Designing a minibinder for a probable nicotinate-nucleotide adenylyltransferase

Our target is a probable nicotinate-nucleotide adenylyltransferase from Alphaproteobacteria.

Target sequence: MKLGNKRTHLSRLSRHLRKQRIGLMGGSFNPAHTAHEEIAEVARKQAKLKEVWWLVSPQNPLKHDAQMMPFHERLQGAIRLTWNKPWLKVLDYEYQLQKAHCFPDNRASTVITLSYLRKQFPATSFVWIMGADNLVQFMRWQNAPKIARLVDICVMNRPEFTYKALASRSIAALGTRVSTYNLGSSPKRKWAYSFSTRNTLSATKIRQNKADE

Starting binder: MEVERLFARLVRQPGVYHVMLLPDDERASVYVKSPGVPIEVEVPKGSASTDETSIEALRRALDEFERARRRR

Here is the predicted structure of the unmutated complex.
């Protein structure tokens, strides 16, 4: 199977990325906004990540969502927002996996994406970055315990979700809680919670504001 | 093939952080991140094949990158 990322800059950088720690941040980015950037920047600094990769989710072909912008527009917006940050890469990796029929029912799945990334970049240490809102729902993700075995997890605070996230039963699936300094090393199954993010901007509010203009 | 060859040439340009080629049913887009002016190329597919459209987008991105680099 030829993955689009074998034809991308990432394939050529694999030697450059040996023994490096790379943050992974998934989402629809519908649209990308400054809270996404803040999460990435704080995680990068606290976990000493070389880069952060935004994995923009592809379209779900079995579901119509009137508020979901086309993939191309979401990707373009994310690229434009992050243009001045060489450490932040916007990837169509999951779109390429979908085109290659790597997902059951053609729906993107974090555990499958991470499995391919680990196979393609075996010398790279990946840290999964997610907001506290995602932690609340983490046990509903396909094979969430395997995600925690594949990568360390950095949970970034969202002001409305601090209590819900730390009280979540999903924490049991994450492994050993450590400081952000200790993410990305062996052994795996480590997670950290960062309280440093305060931006409340959301994609829903941005779309609603544009509709009101 | 020619798409892969042109892509590799663009990725190897000095100062390039990231290159993305995104072809679809309506167009091919190329994005180049570098220290200078960002490069975004979009070529409508029309009646051409996906590969032909991608080749054109990559060629335009290479030309635009070379011109931007010479101006500095």
């Amino acid at each position: 199977m030829k993955l689009g990322n074998k034809r991308t800059h990432l394939s050529r950088l694999s030697r450059h990325l040996r023994k490096q720690r790379i943050g992974l941040m998934g989402g629809s980015f519908n649209p990308a906004h400054t809270a996404h950037e803040e999460i990435a920047e704080v995680a990068r600094k606290q976990a000493k990540l070389k880069e952060v990769w935004w994995l923009v989710s592809p379209q779900n072909p079995l579901k119509h969502d009137a508020q979901m912008m086309p993939f191309h527009e979401r990707l373009q917006g994310a690229i434009r927002l992050t243009w001045n940050k060489p450490w932040l890469k916007v990837l169509d990796y999951e779109y390429q996996l979908q085109k290659a029929h790597c997902f059951p029912d053609n729906r993107a799945s974090t555990v499958i994406t991470l499995s391919y990334l680990r196979k393609q970049f075996p010398a790279t240490s990946f840290v999964w970055i997610m907001g506290a809102d995602n932690l609340v729902q983490f046990m509903r993700w396909q094979n969430a315990p395997k995600i925690a075995r594949l990568v360390d997890i950095c949970v970034m605070n969202r002001p409305e979700f601090t209590y819900k996230a730390l009280a979540s039963r999903s924490i049991a699936a994450l492994g050993t809680r450590v400081s952000t300094y200790n993410l990305g090393s062996s052994p795996k199954r480590k997670w950290a919670y960062s309280f440093s993010t305060r931006n409340t901007l959301s994609a829903t509010k941005i779309r609603q504001n544009k509709a009101d203009e | 093939m020619e798409v892969e060859r042109l892509f590799a040439r663009l990725v190897r340009q000095p100062g390039v952080y990231h290159v993305m080629l995104l072809p679809d049913d309506e167009r091919a887009s190329v994005y180049v991140k570098s220290p200078g002016v960002p490069i975004e190329v979009e070529v409508p597919k029309g009646s051409a094949s996906t590969d032909e459209t991608s080749i054109e987008a990559l060629r335009r991105a290479l030309d635009e990158f070379e011109r931007a680099r010479r101006r500095r």

Every structure and binding outcome here is a computer prediction, and none has been measured in the lab.

We begin by changing the binder's Arg12 to Lys and Lys33 to Leu. Arg12 has no lasting contact, while Lys33 hydrogen-bonds to the backbone of target Thr82 and Leu88 and leans on Trp83. With these mutations, predicted affinity falls. No reliable pose emerges. Leucine cannot make lysine's side-chain hydrogen bonds, which may be the cost.

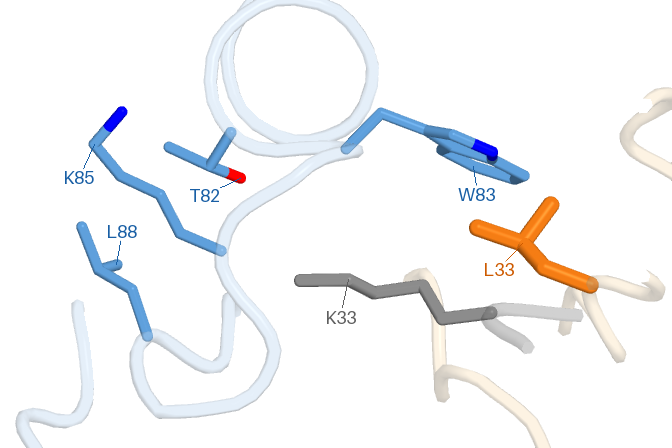
Lys33 to Leu, overlaid on the earlier pose near target Thr82, Trp83 and Leu88, with the old side chain gray, the new orange and the target blue. Only one of the repeated predictions is pictured each time, with dashes for its possible hydrogen bonds; the text counts only contacts that most of the models share.

Next come Ala8 to Glu, Val11 to Ala and Leu22 to Tyr. Ala8 is free, Val11 touches target His9 and Arg12, and Leu22 meets Phe71, His72 and Tyr95. Carrying these, the binder is predicted to attach more firmly, so this becomes our baseline, the design we build on. The pose shifts. Glu8 and Ala11 graze target Arg12, while Tyr22 contacts Leu75, Ile79 and Asp92 and hydrogen-bonds to Val90's backbone. A broad ring with a polar tip plausibly suits this mixed surface, though the three mutations share the credit.

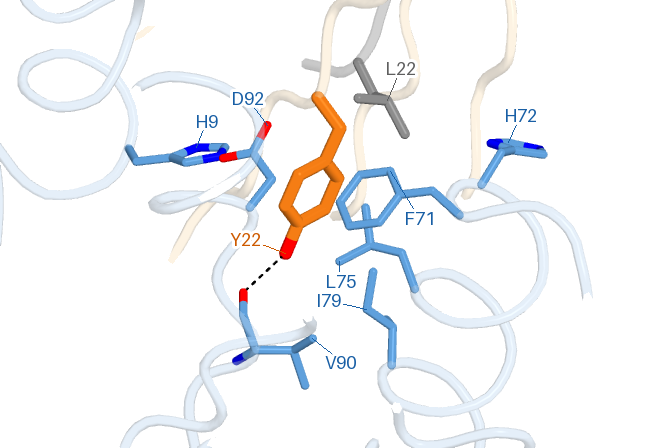
Leu22 to Tyr, with target Leu75, Ile79, Val90 and Asp92.

Now take Tyr22 to Lys, giving up that ring, and Ile39 to Leu, at a position that brushes target Trp83. Predicted binding is far below the baseline. The binder finds no dependable placement, perhaps because a slender, charged lysine covers target Leu75 and Ile79 poorly.

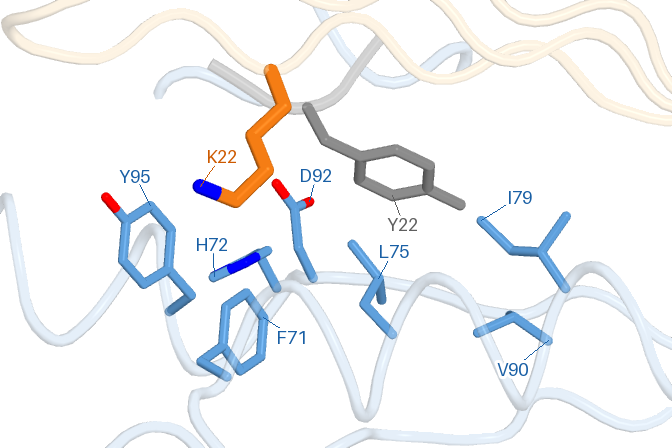
Tyr22 to Lys, with target Leu75, Ile79 and Val90.

We evaluate Asp24 to Ala and Pro38 to Ile, whose original residues rest on target Tyr95 and Trp83, respectively. The computed call is unfavorable. The pose is uncertain, and either a lost contact or a loop loosened without its proline could be responsible.

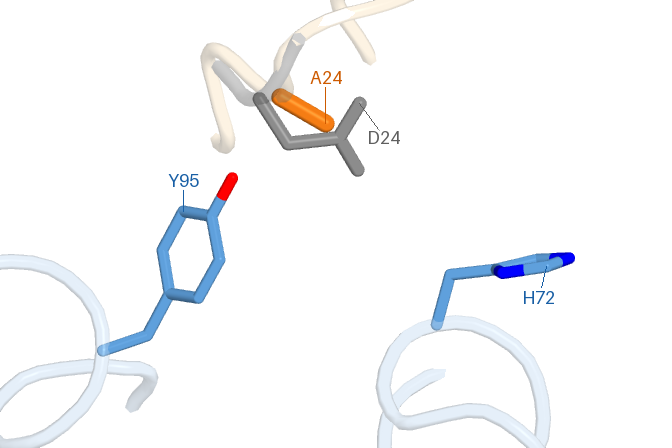
Asp24 to Ala, with target His72 and Tyr95.

Consider Tyr31 to Gln alone. This tyrosine hydrogen-bonds to target Gln76 and lies against Ile79 and Trp83. The variant's predicted binding badly underperforms the baseline. No trustworthy pose remains. Glutamine can still hydrogen-bond, so the ring's packing is probably what is missed.

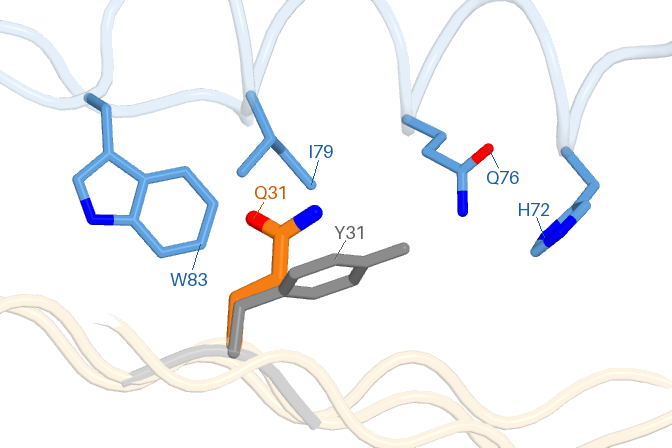
Tyr31 to Gln, overlaid on the earlier pose near target Gln76, Ile79 and Trp83.

The next round pairs Glu4 to Asp with His18 to Tyr. Glu4 only skims target Arg7 and Thr8, and His18 touches Lys89. With this pair, affinity is expected to rise, and we have a new baseline. Asp4 forms a salt bridge with target Arg7, while Tyr18 spans Pro86 and Lys89 and hydrogen-bonds to Leu88's backbone. Either the charge pairing or the larger ring could explain the gain.

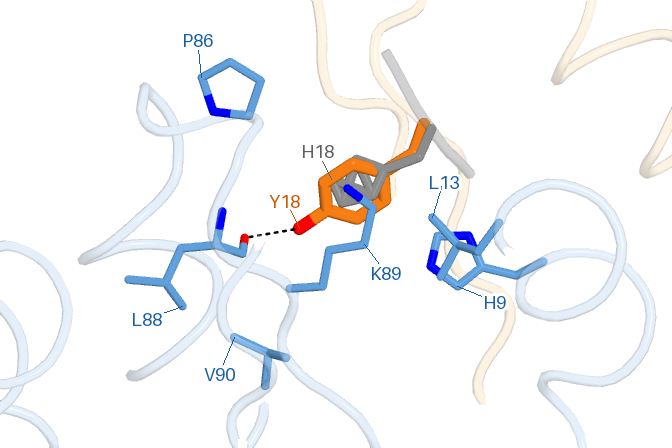
His18 to Tyr, with target Pro86, Leu88 and Lys89.

From there we try Asp4 to Glu, Tyr17 to Phe and Tyr18 to Arg. That alters both residues we just introduced, plus a neighbor resting on target Pro86. The binder is predicted to attach much less firmly. Its placement is unresolved. One suspect is arginine's positive charge beside target Lys89.

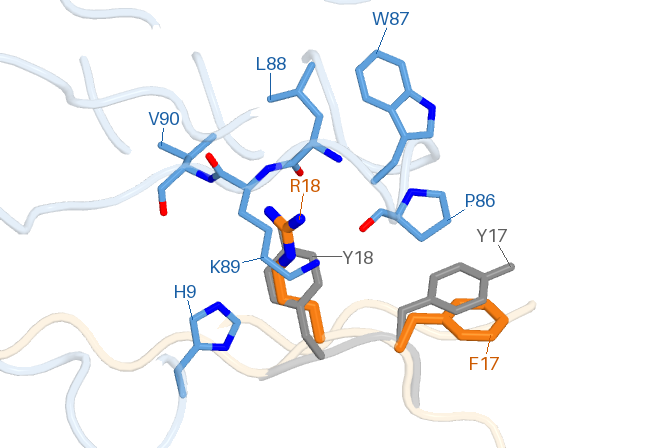
Tyr18 to Arg and Tyr17 to Phe, overlaid on the earlier pose near target Pro86 and Lys89.

Now for Glu8 to Lys, Lys33 to Met and Ile39 to Arg. Glu8 currently pairs with target Arg15, Lys33 bonds to Thr82 and Leu88, and Ile39 grazes Trp83. Modelled binding is sharply down. There is no convincing pose. Reversing a charge near an arginine and removing Lys33's amine are both plausible causes.

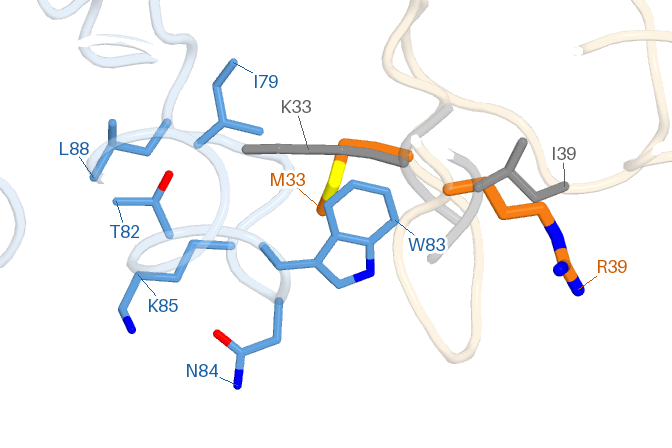
Lys33 to Met and Ile39 to Arg, overlaid on the earlier pose near target Thr82, Trp83 and Leu88.

We next evaluate Met20 to Leu, where the methionine touches target His9. The predicted effect is unfavorable. Leu20 meets target Thr8 and Leu75 in a shifted pose. Binder Tyr18 moves its hydrogen bond from Leu88 to Val90, and Tyr22 trades Ile79 and Val90 for Phe71 and His72. These exchanges don't clearly explain the loss.

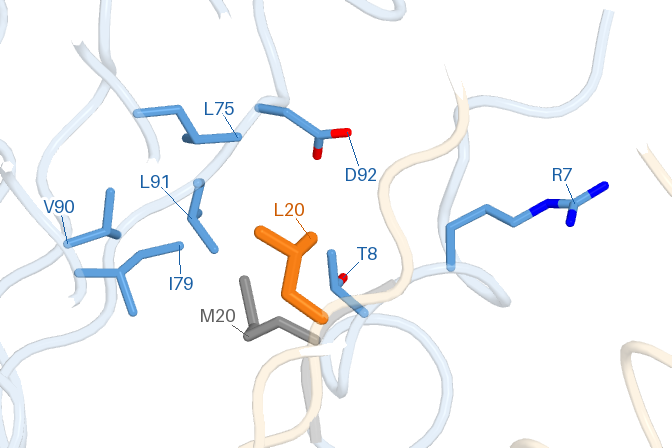
Met20 to Leu, with target Thr8 and Leu75.

Take Tyr18 to Lys with Pro23 to Leu. Tyr18 covers target Pro86 and Lys89, and Pro23's backbone hydrogen-bonds to Gln96. This variant's computed binding trails the baseline by a wide margin. No clear pose forms. Again we have swapped a ring for a positive charge near target Lys89, although Leu23 may contribute.

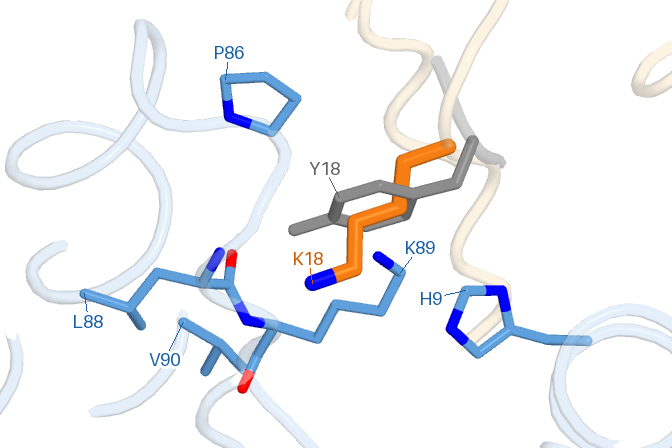
Tyr18 to Lys, overlaid on the earlier pose near target Pro86, Leu88 and Lys89.

Then come Ala11 to Ile, Val19 to Tyr and Arg27 to Trp. Ala11 sits against target Arg12 with a backbone hydrogen bond, Val19 has no regular partner, and Arg27 touches His72. With all three, predicted affinity drops steeply. The model cannot settle on a pose. Each side chain grows, so crowding is possible, at the interface or within the binder.

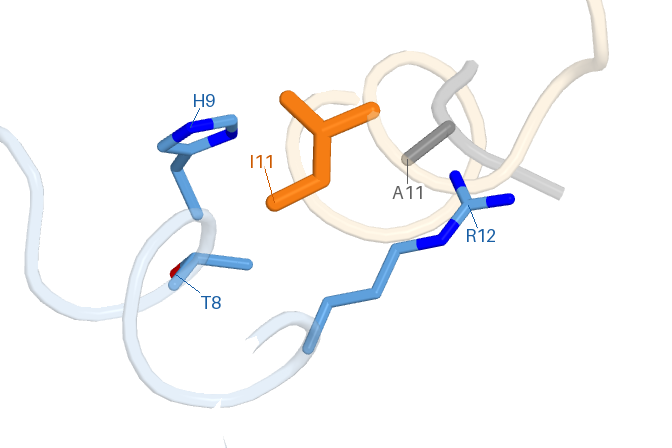
Ala11 to Ile, overlaid on the earlier pose near target His9 and Arg12.

We turn to Pro23 to Tyr and Lys33 to Phe. The proline bonds to target Gln96, and the lysine to Thr82 and Leu88. Carrying these, the binder is expected to hold on far more weakly. No reliable arrangement appears. Phenylalanine might pack against target Trp83, but it cannot replace the amine's hydrogen bonds.

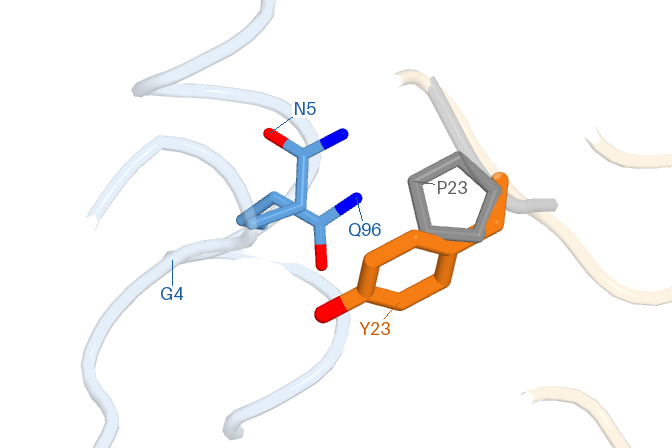
Pro23 to Tyr, overlaid on the earlier pose near target Asn5 and Gln96.

Now try Pro23 to Glu alone, again replacing the residue whose backbone bonds to target Gln96. Predicted binding is up substantially, and this becomes the baseline. Glu23's backbone now bonds to target Tyr95. The pose shifts, bringing binder Tyr18 onto Val90 and Met20 onto Asp92, while Tyr22 leaves Ile79 and Val90. Removing proline may free the strand, and a negative charge may suit nearby target Lys99, though no salt bridge appears. Leucine and tyrosine here showed no such predicted gain, but each came with other mutations.

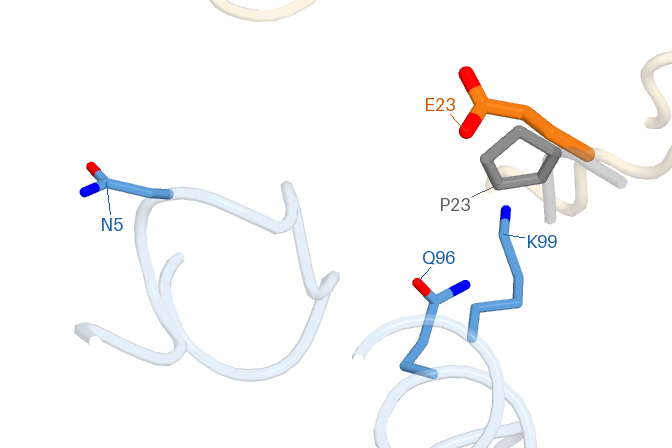
Pro23 to Glu, with target Asn5, Gln96 and Lys99.

We evaluate Phe7 to Leu with Tyr22 to Arg. Phe7 touches target His9, and Tyr22 now nestles among Phe71, His72, Leu75 and Tyr95. The computed verdict is strongly unfavorable. The pose becomes uncertain. Two rings go at once, and arginine seems a poor match for that largely aromatic patch.

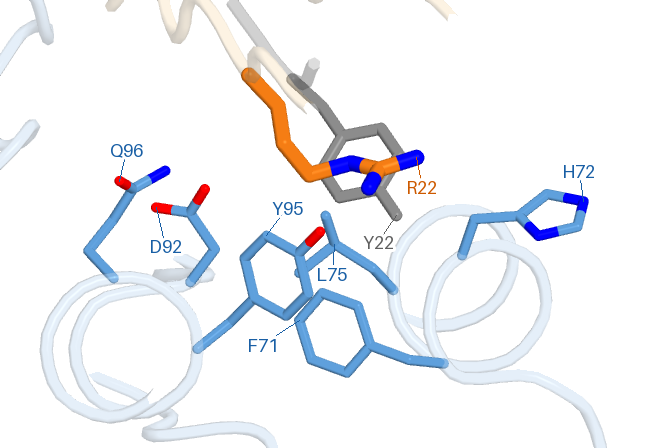
Tyr22 to Arg, with target Phe71, His72, Leu75 and Tyr95.

Next, Tyr22 to Ser changes that same residue, and Glu40 to Gln changes one that hydrogen-bonds to target Gln76 and pairs with Arg80. The variant is predicted to underperform the baseline greatly. Ser22 bonds to target Asp92 but leaves the aromatic patch, and Gln40 keeps Gln76 while its salt bridge becomes a hydrogen bond. These polar contacts apparently cannot repay the lost packing and charge.

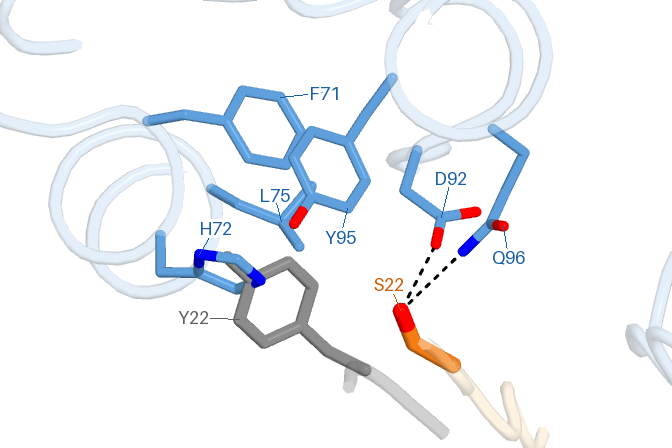
Tyr22 to Ser, with target Phe71, Asp92 and Tyr95.

Consider Glu8 to Ser, Tyr17 to Ile and Glu23 to Leu. Glu8 brushes target Arg12, Tyr17 rests on Pro86 and bonds to Trp83's backbone, and Glu23 bonds to Tyr95. With these, expected affinity falls a long way. Ser8 makes no lasting contact. Ile17 keeps target Pro86 but bonds through its backbone to His9, losing Trp83, and binder Asp51 loses its salt bridge to target Arg7. Leu23 retains the Tyr95 bond, so that bond alone seems insufficient.

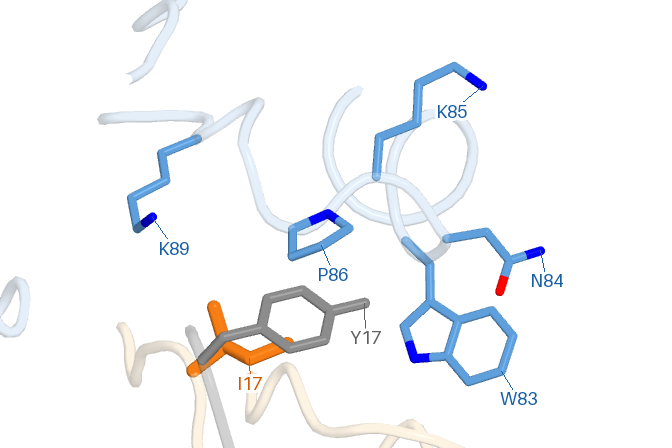
Tyr17 to Ile, with target Trp83, Pro86 and Lys89.

We also try Tyr22 to Ile with Lys33 to Met. The tyrosine occupies the aromatic patch, and the lysine holds target Thr82 and Trp83. The binder is predicted to attach far less firmly. No credible pose results, suggesting that hydrophobic bulk cannot stand in for the ring, the amine, or both.

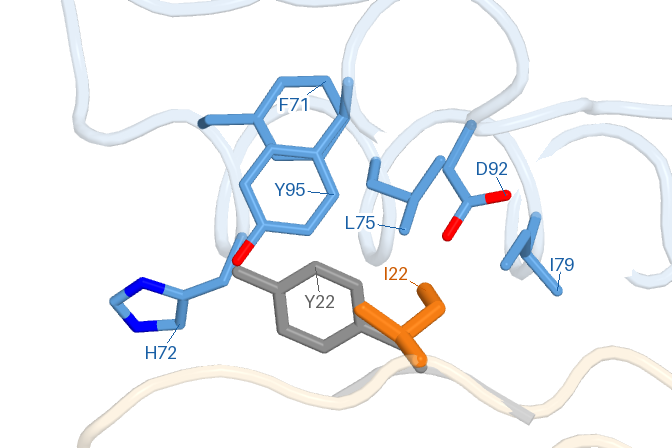
Tyr22 to Ile, overlaid on the earlier pose near target Phe71, Leu75 and Tyr95.

The best design therefore carries Glu4 to Asp, Ala8 to Glu, Val11 to Ala, His18 to Tyr, Leu22 to Tyr and Pro23 to Glu. Its predicted binding is far better than at the start, with a confidently modelled interface.

Final binder: MEVDRLFERLARQPGVYYVMLYEDDERASVYVKSPGVPIEVEVPKGSASTDETSIEALRRALDEFERARRRR

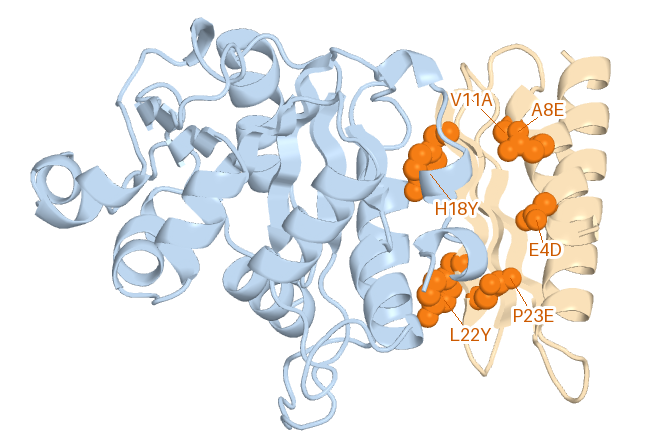
The final complex, with the target pale blue, the binder pale orange and the changed side chains as orange spheres.

So what does this target want? The predictions favor tyrosines along the binder's strands: Tyr17 at target Pro86, Tyr18 at Lys89 and Val90, Tyr22 among Phe71, His72, Leu75 and Tyr95, and Tyr31 across Gln76, Ile79 and Trp83. Around them, they favor a flexible Met20 near target Leu91 and Asp92, Lys33 donating hydrogen bonds to Thr82, Glu23 beside Tyr95, and acidic Glu40 and Asp51 facing Arg80 and Arg7.

They discourage positive charges at binder positions 18 and 22, small or aliphatic replacements for the tyrosines, and hydrophobic substitutes for Lys33. The evidence is cleanest for Tyr31, Met20 and Glu23, where single mutations isolate the effect, while the rest is inferred from combinations and modelled contacts.